The target was a VOC family protein from Pseudomonadota.

Target sequence: MNTAPQLAFAGDCRQAFEFYARLMGGVITVMNTFGANEDKALPPGSTAAAPDQVRFAELSLGHSVLRGNDVPPDQHVPMQGFSVSLHIEGANEARRIFEALSEGGTVTTPLAEVDWADRVDLVDRFGMVTDRFGVPWLVLAVKG

Starting binder sequence: GIELSEDNIVYAGDDMVAFAFPAESEEEAREIAREARELAGDDYEVKAAYDPDRGKAFIRIER

Backbone model:
Amino acid sequence: MNTAPQLAFAGDCRQAFEFYARLMGGVITVMNTFGANEDKALPPGSTAAAPDQVRFAELSLGHSVLRGNDVPPDQHVPMQGFSVSLHIEGANEARRIFEALSEGGTVTTPLAEVDWADRVDLVDRFGMVTDRFGVPWLVLAVKG
Amino acid sequence: GIELSEDNIVYAGDDMVAFAFPAESEEEAREIAREARELAGDDYEVKAAYDPDRGKAFIRIER
Repeated sequence: MNTAPQLAFAGDCRQAFEFYARLMGGVITVMNTFGANEDKALPPGSTAAAPDQVRFAELSLGHSVLRGNDVPPDQHVPMQGFSVSLHIEGANEARRIFEALSEGGTVTTPLAEVDWADRVDLVDRFGMVTDRFGVPWLVLAVKG
Repeated sequence: GIELSEDNIVYAGDDMVAFAFPAESEEEAREIAREARELAGDDYEVKAAYDPDRGKAFIRIER
């Protein structure tokens, strides 16, 4: 049994996942779009998805994955009430990733040493940021 | 060895391509990544992720 985040974007899932792949060293393993030639009948009152909208995407980070999809902008709800926890080996790498996520985003807790970091080998630094795609991140620098 | 074949492509974007290969260990996945770097050459960046649950090495190649 596994769990993974399913992130709902307002049309920029592919751009977000390419950004995360480059930033975090991950690999996109699925990118299923609705396609330009969708002929399926739609329920009454529904809007056809744009061909480049993402039905389902997956990014592998190795031992874990992120999943995502697009929703029409008029149906999109901001991602809130949770964070995606990022556990990064080393303070320098954590800072590099945090700064990249902060660009065009909103820092809610600056990345800084934690007062409880002497709880041993677990956490050195902590920060929180909502990135430019609206994903709320919790960044933990862990000792290697 | 591995071959960078269309049959192994799992994602093709404008400036990156991802492949999947069977791998039974992290060590095998690292060997696959090394082979992919050799095949891609110096003009491309190669990243790898090992997925033990799927038994796959995922390889991203990008200019």

All structures and binding outcomes below were computed, and none was measured experimentally.

The first variant was D51Y/E62K. Binder D51 had grazed target G62, and binder E62 had formed a salt bridge with target R22. Predicted affinity decreased, so the starting sequence remained the working design. The variant could not be placed reliably on the target. Lysine near R22 may have been repelled, but the swaps were not tested separately.

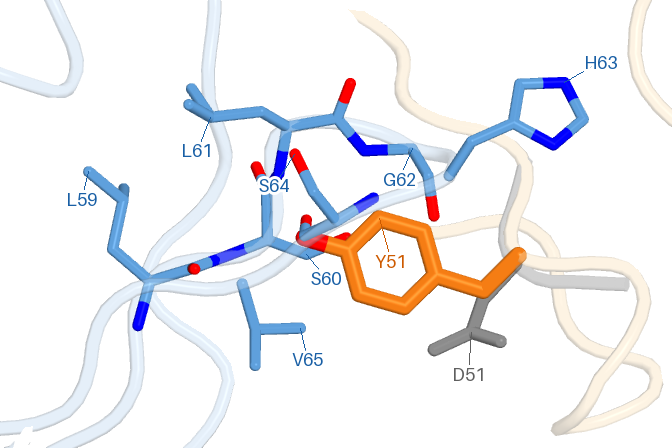
D51Y laid onto the earlier design's pose near target L59 to V65, with the old side chain in gray, the new one in orange and target residues in blue. Throughout, dashed lines are the polar contacts of just the one model drawn; only those that persist from model to model count as bonds in the text.

R54Y replaced a binder loop arginine that paired with target E58 while lying near the like charge of target R67. The swap was predicted to be deleterious and was dropped. No dependable binding mode emerged, suggesting that the salt bridge was worth more than relief from the nearby positive charge.

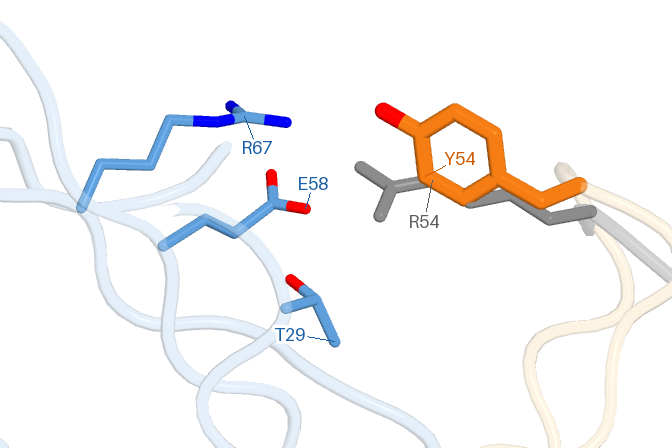
R54Y with target T29, E58 and R67.

F58Y/E62A altered the binder's fourth strand, where F58 lay against target V27 and T29 and E62 paired with target R22. This variant was predicted to bind more tightly and became the working design. Y58 retained the T29 contact, A62 made no lasting contact, and binder K47 settled against target G25. The E62 salt bridge was evidently dispensable, although neither swap could be credited alone.

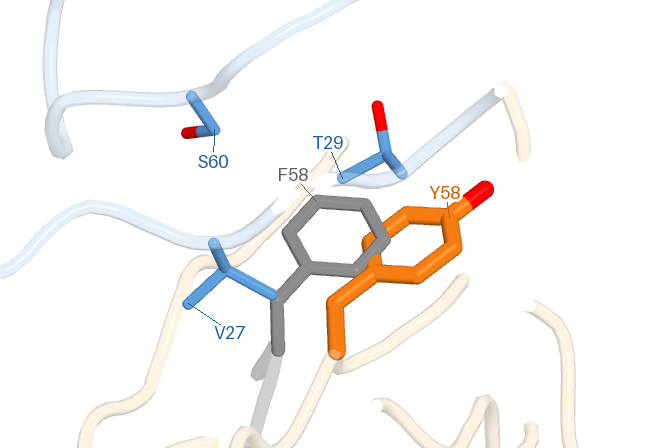
F58Y with target V27, T29 and S60.

V10L lengthened a side chain in the binder's first strand that lightly touched target I28 and T29. Predicted affinity fell sharply, and valine was retained. The variant's placement was uncertain. Valine branches close to the backbone and favors strands, and it may have suited this position better than the longer leucine.

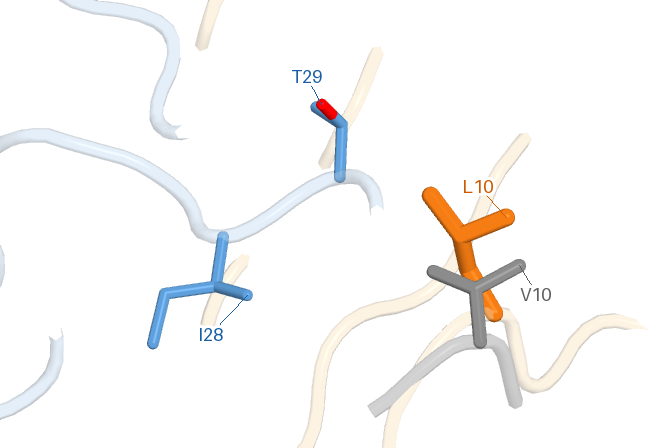
V10L with target I28 and T29.

In K47R/R60Q, the outgoing lysine had rested on target G25. The outgoing arginine had contacted target G25 and V27 and hydrogen-bonded to the backbone of target A21 and G26. The pair was predicted to be highly damaging and was discarded. R47 still met G25, while Q60 kept V27 and bonded to the backbone of G26 and I28. The A21 bond was gone, but the contacts did not clearly explain so large a loss.

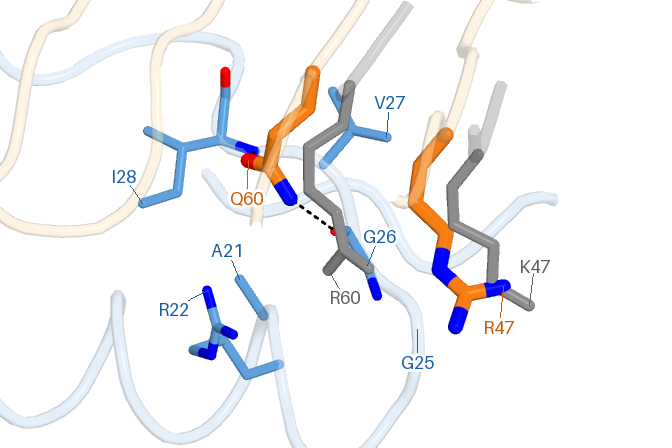
K47R/R60Q with target A21, R22 and G25 to I28.

E26S/A48F changed two peripheral binder residues: E26, in the helix, brushed target H63, and A48 brushed target V27. Weaker binding was predicted, and the working design stood. S26 lost the marginal contact, and F48 still only skimmed V27, so the ring apparently added bulk without useful packing.

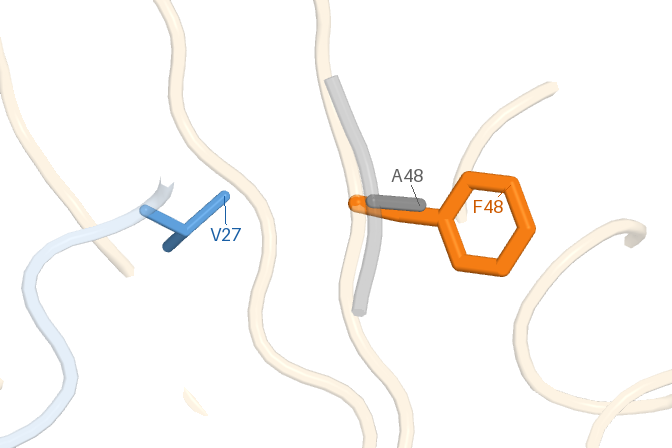
A48F with target V27.

V10H/Y58S replaced binder V10, at the edge of target I28 and T29, and binder Y58, which rested on T29. Predicted affinity decreased steeply, and neither swap was kept. The complex could not be modelled with confidence. Either losing the compact valine or removing the aromatic ring could have loosened the fit along this target strand.

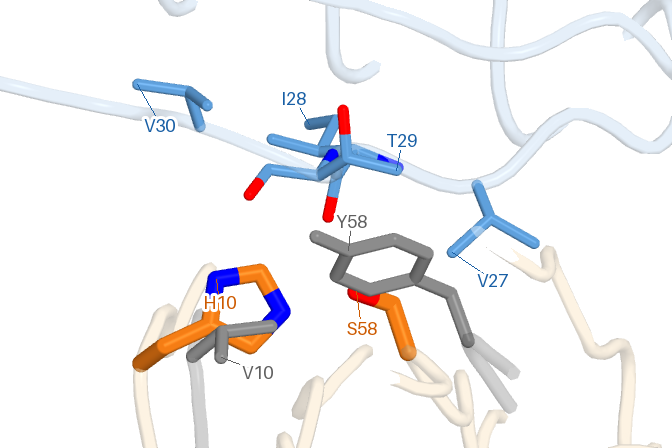
V10H/Y58S with target V27 to V30.

A48I/R54L combined a swap at binder A48, marginally in contact with target V27, with replacement of the arginine paired to target E58. The variant was predicted to be deleterious and was set aside. I48 made no closer contact with V27, and L54 had no stable partner. As with R54Y, loss of the salt bridge was a plausible cause, though A48I may have contributed.

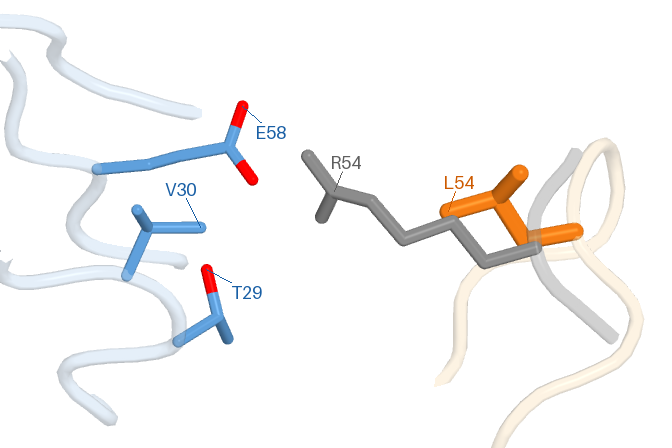
R54L with target T29, V30 and E58.

A49V enlarged a residue in the binder's third strand that had only just reached target V27 and S60. Predicted affinity increased, and the swap was carried forward. V49 nestled against target V27, S60, L61 and G62, while binder Y58 gained contact with V27 and binder V10 with target T29. The added methyl groups probably filled space that alanine had left open.

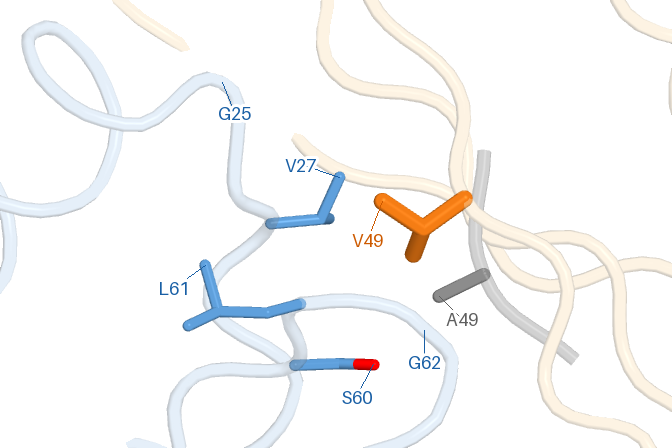
A49V with target G25, V27, S60, L61 and G62.

A18V/A20P modified the binder's second strand, where A18 grazed target V27 and I28 and A20 had no persistent contact. The pair was predicted to be neutral and was not adopted. V18 leaned on V27, and P20 remained out of contact. Binder V49 lost target L61 and binder D15 lost a backbone hydrogen bond to target R22, so small gains and losses may have cancelled.

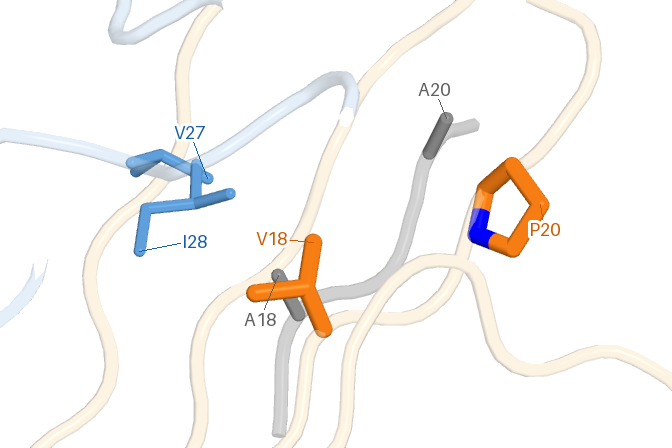
A18V/A20P with target V27 and I28.

K47N/R60A shortened two binder side chains. K47 now only skirted target G25 and V27, whereas R60 contacted target A21 and V27 and bonded to the backbone of A21 and G26. The combination was predicted to be advantageous and entered the working design. N47 took over the hydrogen bonds to A21 and G26 and lay against G25, while A60 kept V27. Alanine may have cleared room for the short amide to reach the backbone, but the swaps were not separated.

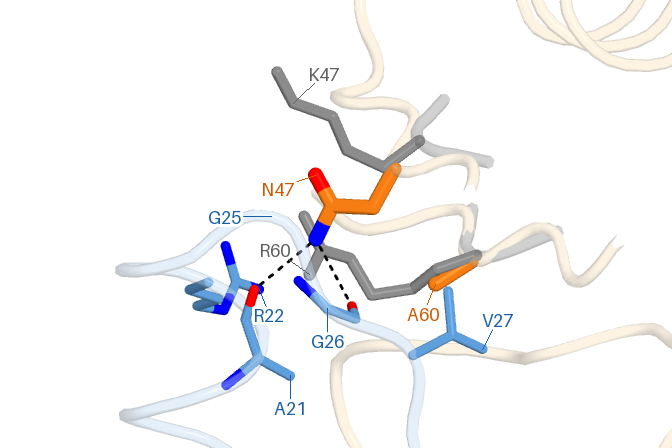
K47N/R60A with target A21, R22, G25, G26 and V27.

D53N/Y58R changed a binder loop aspartate with no regular target contact and the tyrosine covering target V27 and T29. This variant was predicted to bind much more weakly and was rejected. N53 found no partner. R58 still reached V27 and T29, but binder V10 lost T29 and binder N47 lost its bond to target G26. A flexible, charged chain was probably a poor substitute for the ring, although D53N could not be excluded as a cause.

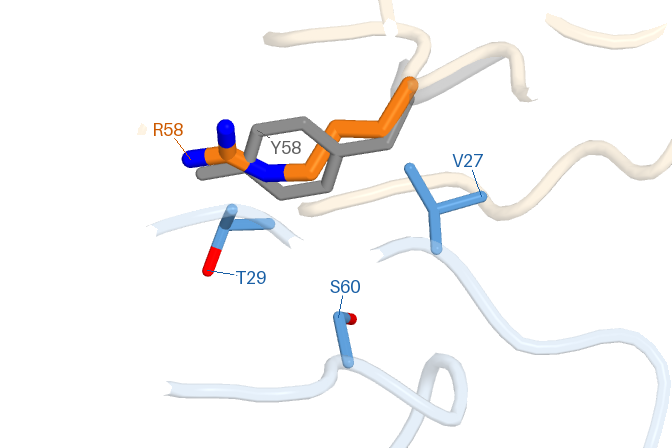
Y58R with target V27, T29 and S60.

Y11F removed the hydroxyl from a binder tyrosine that hydrogen-bonded to target R14 and E18 and contacted target I28 and M31. Predicted affinity decreased, so tyrosine stayed. F11 remained against all of these residues but could not form the hydrogen bonds, pointing to the hydroxyl as an anchor to the charged side chains of the target helix.

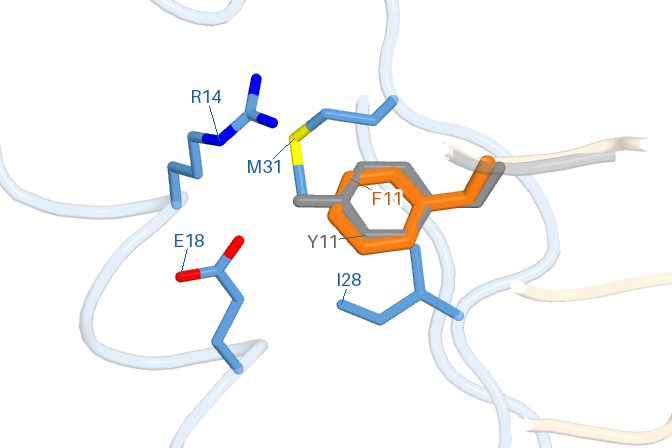
Y11F with target R14, E18, I28 and M31.

A18S added a hydroxyl to the binder alanine that lightly touched target V27 and I28. The swap was predicted to be beneficial and joined the working design. S18 hydrogen-bonded to the backbone of I28. A small polar group apparently satisfied the target strand's backbone, which neither alanine nor the earlier valine could do through its side chain.

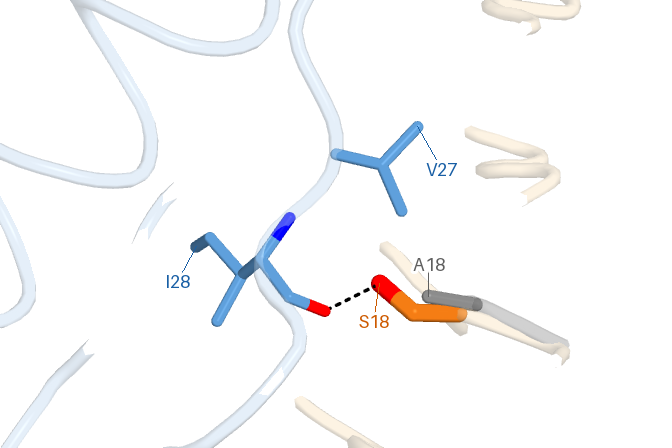
A18S with target V27 and I28.

In Y58V/A60S, the original tyrosine had spanned target V27, T29 and S60, and the alanine had rested on V27. A large decrease in affinity was predicted, and both swaps were abandoned. V58 kept V27 and T29 but not S60, and the binder's new serine still touched V27. Binder V10 lost T29, and binder N47 lost its backbone bonds. The ring may have helped to seat neighboring contacts, though the serine could also have disturbed N47.

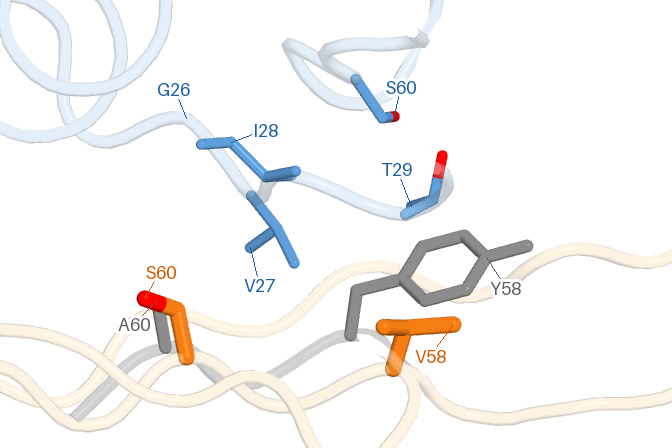
Y58V/A60S with target G26 to T29 and S60.

N47E replaced the binder asparagine that lay on target G25 and bonded to the backbone of target A21 and G26. It was predicted to be severely damaging, and asparagine was kept. E47 preserved only the G25 contact. A carboxylate cannot donate hydrogen bonds to backbone carbonyls and may be repelled by them, which probably accounted for the loss.

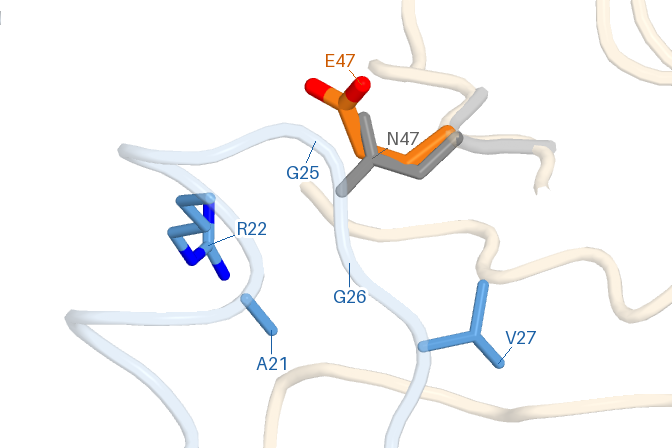
N47E with target A21, R22, G25, G26 and V27.

I59W introduced a large ring in place of a binder isoleucine that scarcely reached target V27. The variant was predicted to bind more weakly and was not retained. W59 was equally peripheral, so the interface contacts offered no explanation; strain within the binder was one possibility.

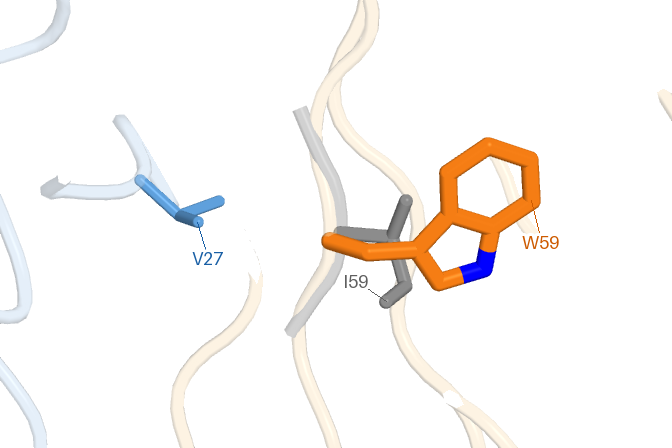
I59W with target V27.

The best design carried A18S/K47N/A49V/F58Y/R60A/E62A. It had a confidently modelled interface and was predicted to bind far more tightly than the starting binder.

Final binder sequence: GIELSEDNIVYAGDDMVSFAFPAESEEEAREIAREARELAGDDYEVNAVYDPDRGKAYIAIAR

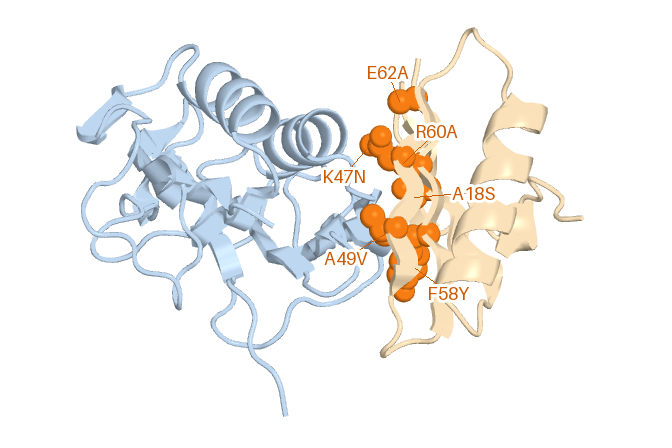
The final complex, with the target in pale blue, the binder in pale orange and side chains differing from the start as orange spheres.

Overall, the predictions favored close packing around target V27 and T29, together with hydrogen bonds to the neighboring backbone. The packing came from valine at binder positions 10 and 49, an aromatic ring at 58 and alanine at 60. Short hydrogen-bonding side chains were favored at binder 47 (asparagine, to target A21 and G26) and 18 (serine, to target I28). On the flanks, the predictions favored tyrosine at binder 11 for target E18 and arginine at 54 for target E58. They argued against a negative charge at binder 47, larger residues at 10, and loss of the Y11 hydroxyl or R54 charge. Tryptophan at 59 was also disfavored, as were bulk at 48 and non-aromatic residues at 58, although the latter two were tested only alongside other swaps.